# Side-chain swaps in a minibinder against a Bacillaceae zinc ribbon protein

The target is a zinc ribbon domain-containing protein from Bacillaceae.

Target sequence: MENNTNVCFYCKKLVTFTAETCPNCHKPKRFIFEDAIQARKTEELKQQEEWNRKEVMRLRKLNSRPIQWEYMKAISPTEHEMNKLGAYGWELAATQTVKLKKDEYIHEYIFKRIYKQ

Starting binder sequence: SITMKVIRKLRNVISRLFTVGVKEEDRVKEGLAQKMIAVAKITLMRLKNEPKKYLGLAQFVIEQIALVVVGGRTDEKSLRISLSRMQKKMREAD

Co-folded model of the target and the binder:
């Protein structure tokens, strides 16, 4: 729609589009547009900086190595045996009861630790 | 009794297996040792429940582990051979 009113960038008051200066702040009409251009440039620079920060963080996530886990099963370990495994970095991840045959069950303890190269 | 003597020997060799491969941080040897321990623990459980049926298996398992922990046969190939023999013998005992 046409600009039937102009709002002064500085004083925020209405300026008729036939006026050459703001009747309130006395700034020339041409400076009103130049300062608006400058504010837009400043905002565009801030947006570029924000985009750059997000892109750097995105690239850091892509370059991060995934955690690699290794797993080991132990059969019905005693507390002493589990402490030995813990001393070598093994952490209990899961336990399960497994049927070997009729009325014969074992308890599998699945341990994990971070894989070292 | 003979059964109790074999139970104690089996527990002893299981305890010694826990150190195989650990110092050199050899995960392949550590894994093979844990699989041997698993066979030994299953054998121990079965021996306690059915001593006459599993006494021979338990003695064989003790002998195979002794090659490792007493005989010093701790290389990967020797461990794989001992594990395979123990697993086969366990299947045959059933």
């Amino acid at each position: 729609m046409e600009n039937n009113t102009n709002v002064c960038f500085y004083c925020k008051k209405l300026v008729t589009f036939t006026a050459e200066t703001c009747p309130n702040c006395h700034k020339p009409k041409r400076f009103i547009f130049e300062d608006a251009i400058q504010a837009r440039k400043t905002e565009e620079l801030k947006q570029q900086e924000e985009w750059n920060r997000k892109e750097v963080m995105r690239l850091r996530k892509l370059n991060s190595r995934p955690i690699q886990w290794e797993y080991m099963k132990a059969i019905s370990p005693t507390e002493h045996e589990m402490n030995k495994l813990g001393a070598y970095g093994w952490e209990l991840a899961a336990t399960q009861t497994v049927k070997l045959k009729k009325d014969e069950y074992i308890h599998e303890y699945i341990f994990k630790r971070i894989y070292k190269q | 009794s003979i059964t109790m003597k074999v139970i104690r020997k089996l527990r002893n060799v299981i305890s010694r297996l826990f150190t195989v491969g650990v110092k050199e941080e050899d995960r392949v040897k550590e894994g093979l040792a844990q699989k041997m321990i698993a066979v030994a623990k299953i054998t121990l459980m079965r021996l306690k429940n059915e001593p006459k049926k599993y006494l021979g298996l338990a003695q064989f398992v003790i002998e195979q582990i002794a090659l490792v922990v007493v005989g010093g046969r701790t290389d990967e190939k020797s461990l794989r051979i001992s594990l395979s023999r123990m697993q086969k013998k366990m299947r045959e005992a059933d």

All structures here are computed, and every effect on binding is an estimate that no experiment has checked.

## K41V

What happens when the binder's K41, in helix 2, becomes valine? The swap is predicted to weaken binding, so the starting design stays. The lysine lies against the target's I75, hydrogen-bonds to its backbone and forms a salt bridge with target E81. The mutant cannot be placed reliably on the target, but a short, uncharged valine can supply neither polar interaction, which probably explains the loss.

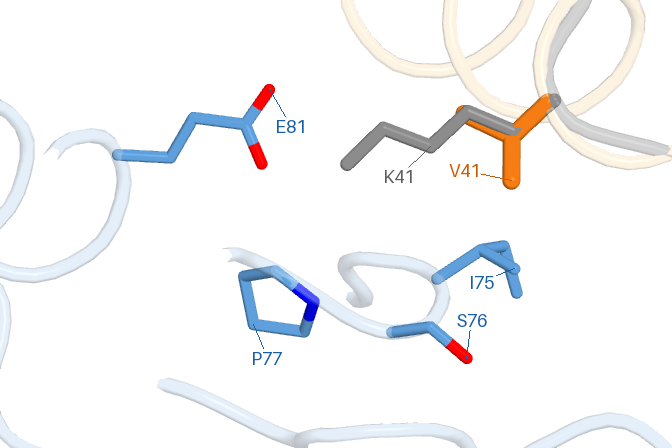
K41V laid onto the earlier design's pose, with the old side chain gray, the new one orange, and target I75, S76, P77 and E81 blue. These views use one predicted model apiece and draw its polar contacts as dashes; only those that persist from model to model count as bonds in the text.

## F18D

Can aspartate stand in for F18 in the binder's helix 1? The predicted effect is negative, and phenylalanine is retained. Its ring rests on the target's E81 and L85, whereas the mutant's position is uncertain. Aspartate would remove a nonpolar surface from L85 and bring a negative charge toward E81, and either could be costly.

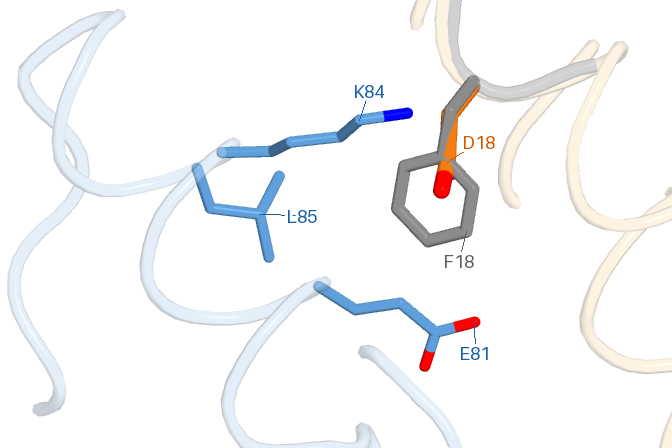
F18D overlaid on the earlier design's pose, beside target E81, K84 and L85.

## E50Q

How does the binder fare with glutamine in place of its loop residue E50? This swap is expected to hurt and is dropped. E50 only grazes the target's K101, and the mutant has no dependable bound model. Losing a longer-range attraction to that lysine might matter, but so faint a contact does not really explain the result.

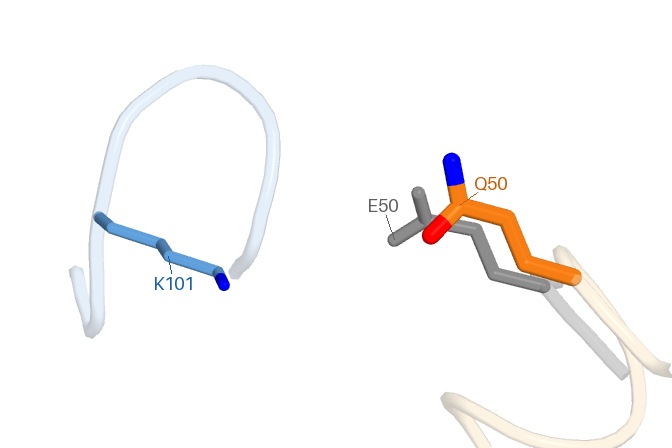
E50Q shown with target K101.

## R80K

Does it matter whether position 80, in the binder's helix 4, holds arginine or lysine? Predicted binding is about the same, so arginine stays. Both are positively charged, and neither keeps in contact with the target.

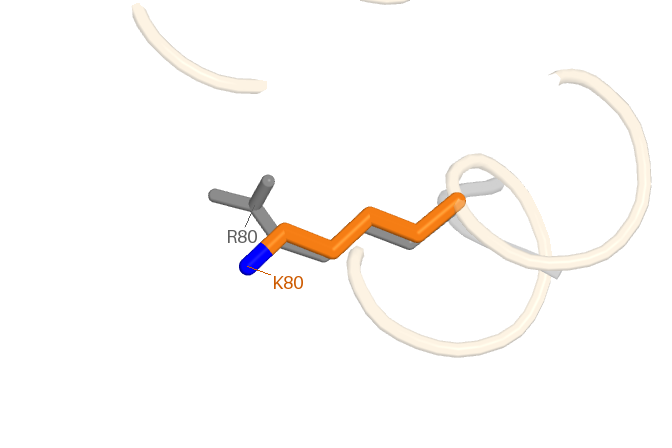
R80K, with no target residue near enough to draw.

## Q34F

What does phenylalanine do in place of Q34 in the binder's helix 2? It brings a large predicted gain, and this mutant becomes the best design so far. Both side chains lie against the target's M72, but an aromatic ring probably suits the nonpolar, sulfur-containing methionine better than a polar amide does.

Contacts also appear along the binder's helix 1, where T19 hydrogen-bonds to target K84 and K23 meets target Y88. Some of the benefit may therefore come from how the whole binder settles.

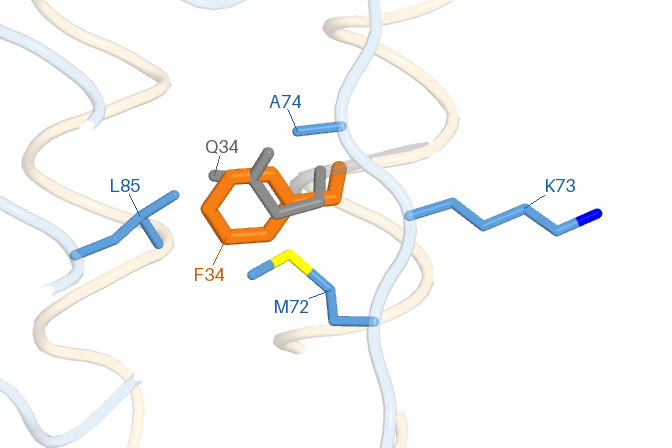
Q34F among target M72, K73, A74 and L85.

## R46L

With Q34F in place, what if the binder's R46, in helix 2, becomes leucine? The swap is computed to be strongly unfavorable and is not kept. Arginine sits near the like-charged target K101, but it also leans on target E104 and forms a salt bridge with it. No trustworthy pose emerges for the mutant. Leucine cannot pair with a charge, so the bridge may be worth more than relief from the repulsion.

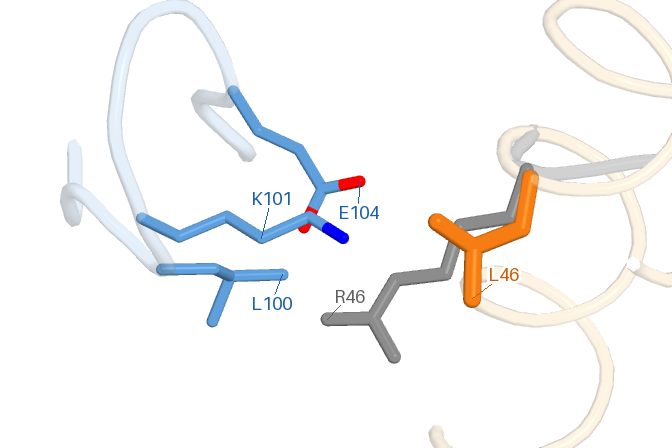
R46L laid onto the earlier design's pose, near target L100, K101 and E104.

## K23R

Is arginine any different from K23 in the binder's helix 1? The predicted effect is neutral, and lysine remains. Either residue rests against the target's Y88, so the larger charged group seems to add little.

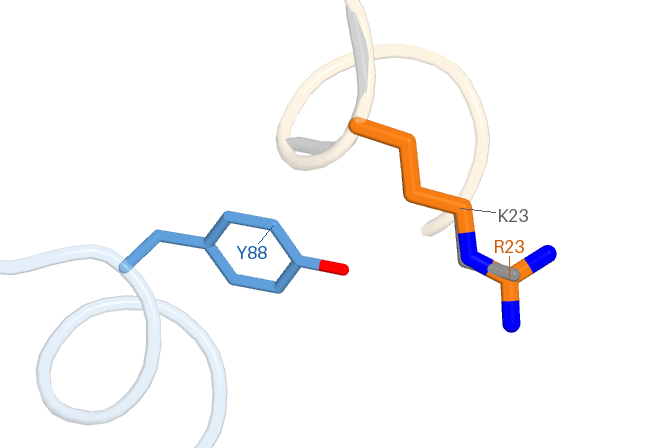
K23R beside target Y88.

## T19D

What follows from replacing T19 with aspartate in the binder's helix 1? This is predicted to strengthen binding, and T19D+Q34F becomes the best design so far. Threonine's hydrogen bond to the target's K84 gives way to a salt bridge, and a full negative charge is plausibly the better partner for lysine. The binder's A38 and I42 also come to rest on target I75, which may contribute.

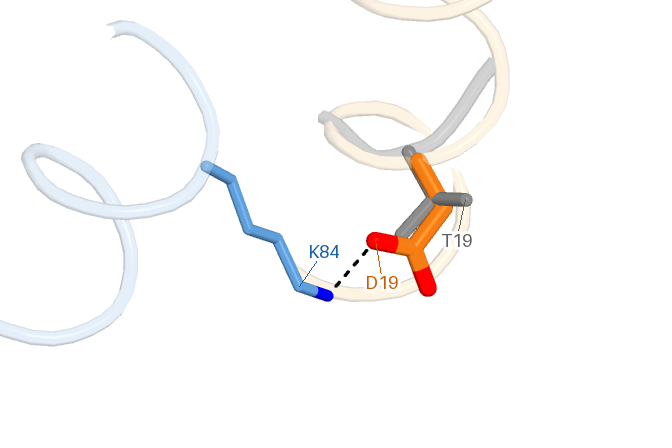
T19D next to target K84.

## K88R

Does changing the binder's K88, in helix 4, to arginine have an effect? Computed binding hardly moves, and the swap is left out. Neither side chain steadily engages the target. Elsewhere, the binder's E30 comes near the like-charged target E70, at no evident cost.

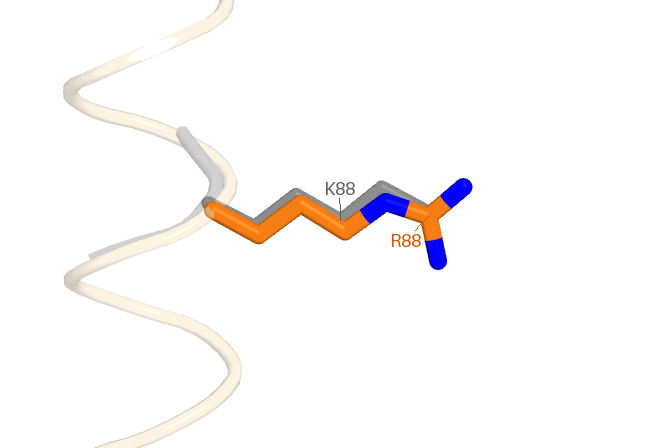
K88R, with no target residue within drawing distance.

## K23R with T19D present

How does K23R behave now that the binder has an aspartate one helical turn away? Again there is no appreciable predicted change, so K23 stays. Lysine and arginine each still lie on the target's Y88, which suggests that this contact accepts either long, positive side chain.

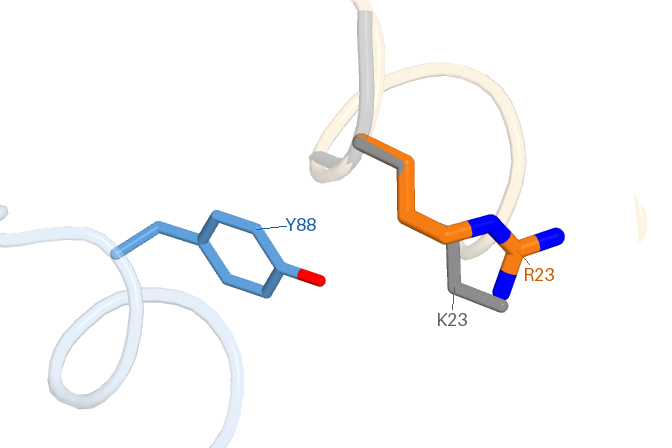
K23R shown with target Y88.

## F34L

Can leucine do the job of F34 in the binder's helix 2? The result is a predicted loss, so phenylalanine keeps its place. In the best design so far, the ring touches both M72 and L85 of the target. Leucine reaches only M72, and the binder's K23 loses its contact with target Y88. Since both glutamine and leucine fall short here, the ring's size and shape appear to matter beyond being nonpolar.

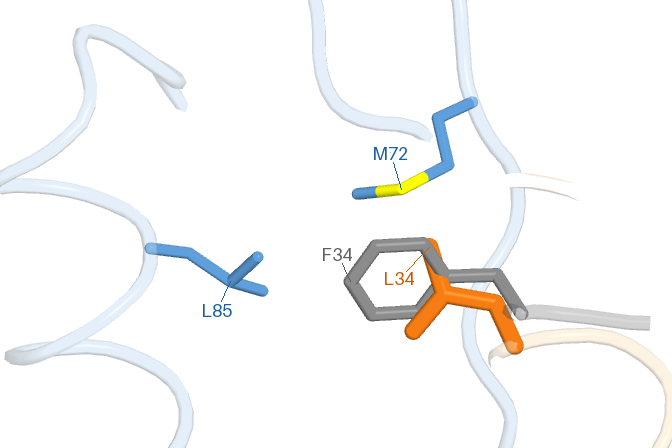
F34L with target M72 and L85.

## R73K

What about lysine in place of the binder's loop residue R73? Binding is expected to stay much the same, and the swap is not adopted. The charge is conserved, and neither residue has a lasting partner on the target.

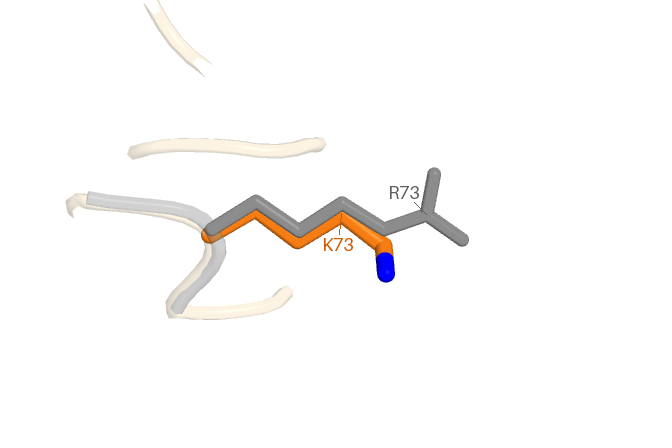
R73K, with no target residue close enough to show.

## F18H

Will histidine serve in place of F18 in the binder's helix 1? It is computed to be unfavorable, and F18 stays. Phenylalanine spans the target's E81, K84 and L85, while histidine keeps only E81. Binder residues D19 and V22 pick up packing against target K84 and L85 respectively, and binder I42 parts from target I75. Taken with F18D, this suggests that the site prefers a broad nonpolar face to a smaller, polar group.

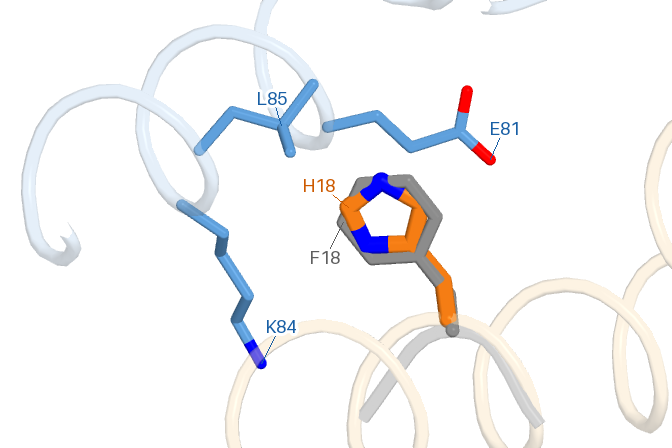
F18H beside target E81, K84 and L85.

## R46D

What does reversing the charge at position 46 of the binder's helix 2 do? It is predicted to weaken binding greatly, so arginine is retained. Aspartate forms a salt bridge with the target's K101 but sets its negative charge beside target E104, the reverse of arginine's arrangement. The binder's I42 also trades target I75 for I106, and binder K53 is no longer near K101.

The salt bridges are apparently not interchangeable, perhaps because arginine also lays its long side chain against E104.

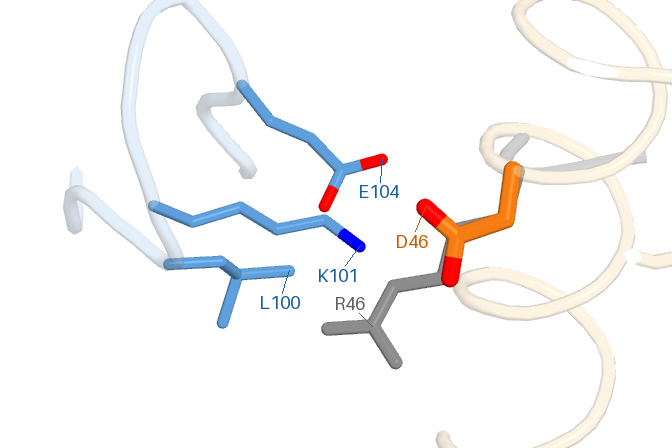
R46D among target L100, K101 and E104.

## R46V

And how does valine fare at the same binder position? The predicted loss is large, and the best design so far is unchanged. The mutant's placement is too uncertain for its contacts to be read. Leucine, aspartate and valine all lack the means to form arginine's salt bridge with target E104, the simplest explanation that covers all three.

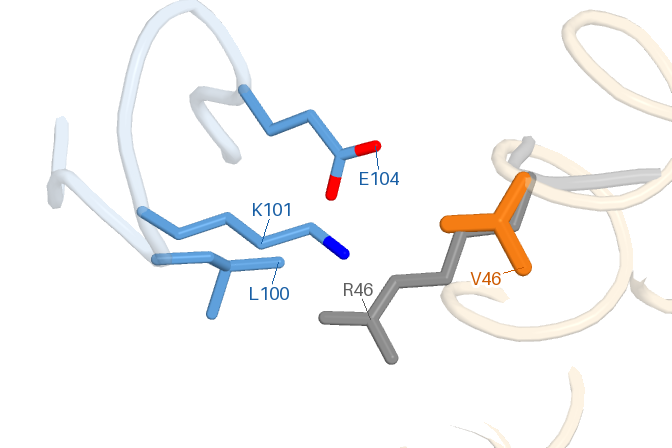
R46V with target L100, K101 and E104.

## E30G

What happens if E30, in the binder's helix 2, is cut back to glycine? The predicted effect is roughly nil, and the swap is not carried forward. The salt bridge to the target's R113 disappears, while binder V22 gains contact with target L85 and binder I42 loses target I75. That bridge may be worth little, or the other shifts may offset its removal.

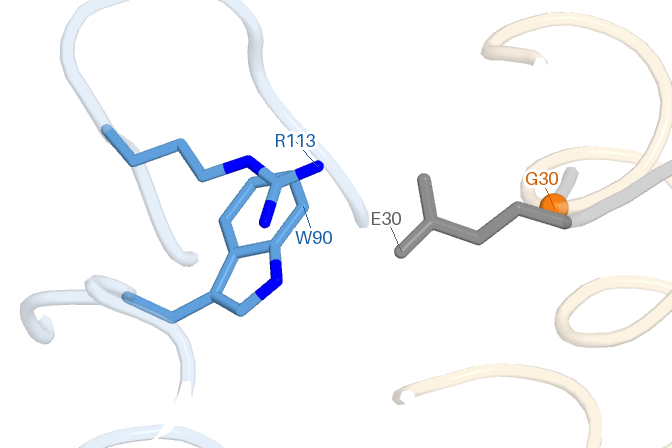
E30G near target W90 and R113.

## E30R

What if the binder's E30 becomes arginine instead? This swap is expected to help, and it is kept. Arginine gives up the bridge to target R113 and sits near that like charge, but it pairs with target E70 and lies against target W90. Elsewhere, binder V22 gains contact with target L85 as binder F34 loses it, and binder I42 shifts from target I75 to I106.

Since glycine changes little, merely removing glutamate is unlikely to be the cause. The new salt bridge and the tryptophan contact, which suits arginine's flat, positive end, probably outweigh the repulsion.

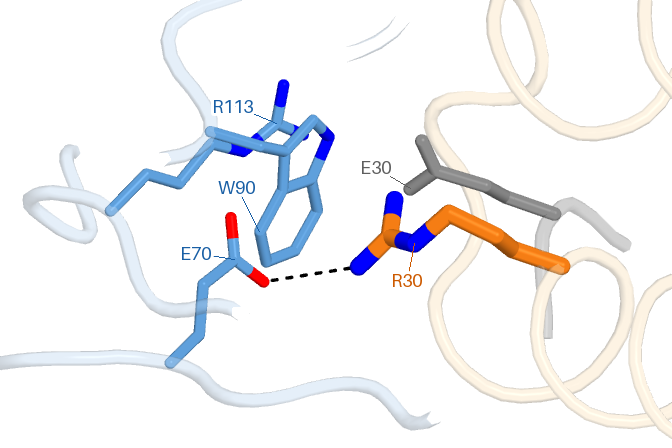
E30R with target E70, W90 and R113.

## T19D+E30R+Q34F

The best design overall carries T19D+E30R+Q34F. It is predicted to bind far better than the starting design, and its interface is modeled with confidence.

Final binder sequence: SITMKVIRKLRNVISRLFDVGVKEEDRVKRGLAFKMIAVAKITLMRLKNEPKKYLGLAQFVIEQIALVVVGGRTDEKSLRISLSRMQKKMREAD

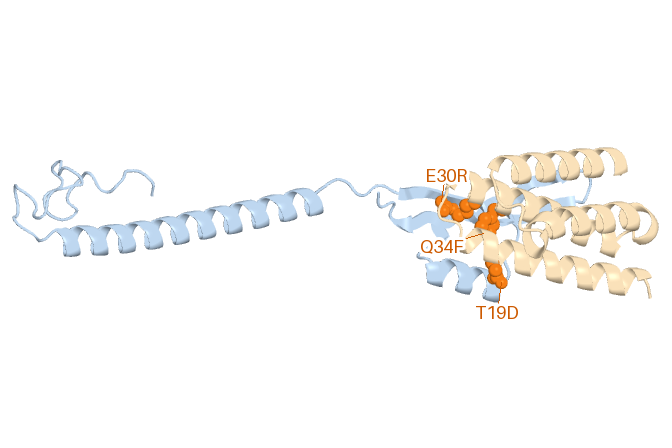
The whole final complex, with the target pale blue, the binder pale orange and the side chains of T19D+E30R+Q34F as orange spheres.

So what does this target want from a binder? The predictions favor phenylalanine at binder positions 18 and 34, the first against target E81, K84 and L85 and the second against target M72. They also favor charges matched to particular partners: binder D19 with target K84, binder R30 with target E70 and the ring of W90, binder K41 with target E81 and the backbone of I75 and S76, and binder R46 with target E104.

They most strongly disfavor a nonpolar or acidic residue at binder position 46. They also argue against valine at 41, polar residues at 18, glutamine or leucine at 34 and, for less clear reasons, glutamine at 50. Exchanging lysine and arginine makes little predicted difference at binder position 23, or at 73, 80 and 88, which make no lasting contact with the target.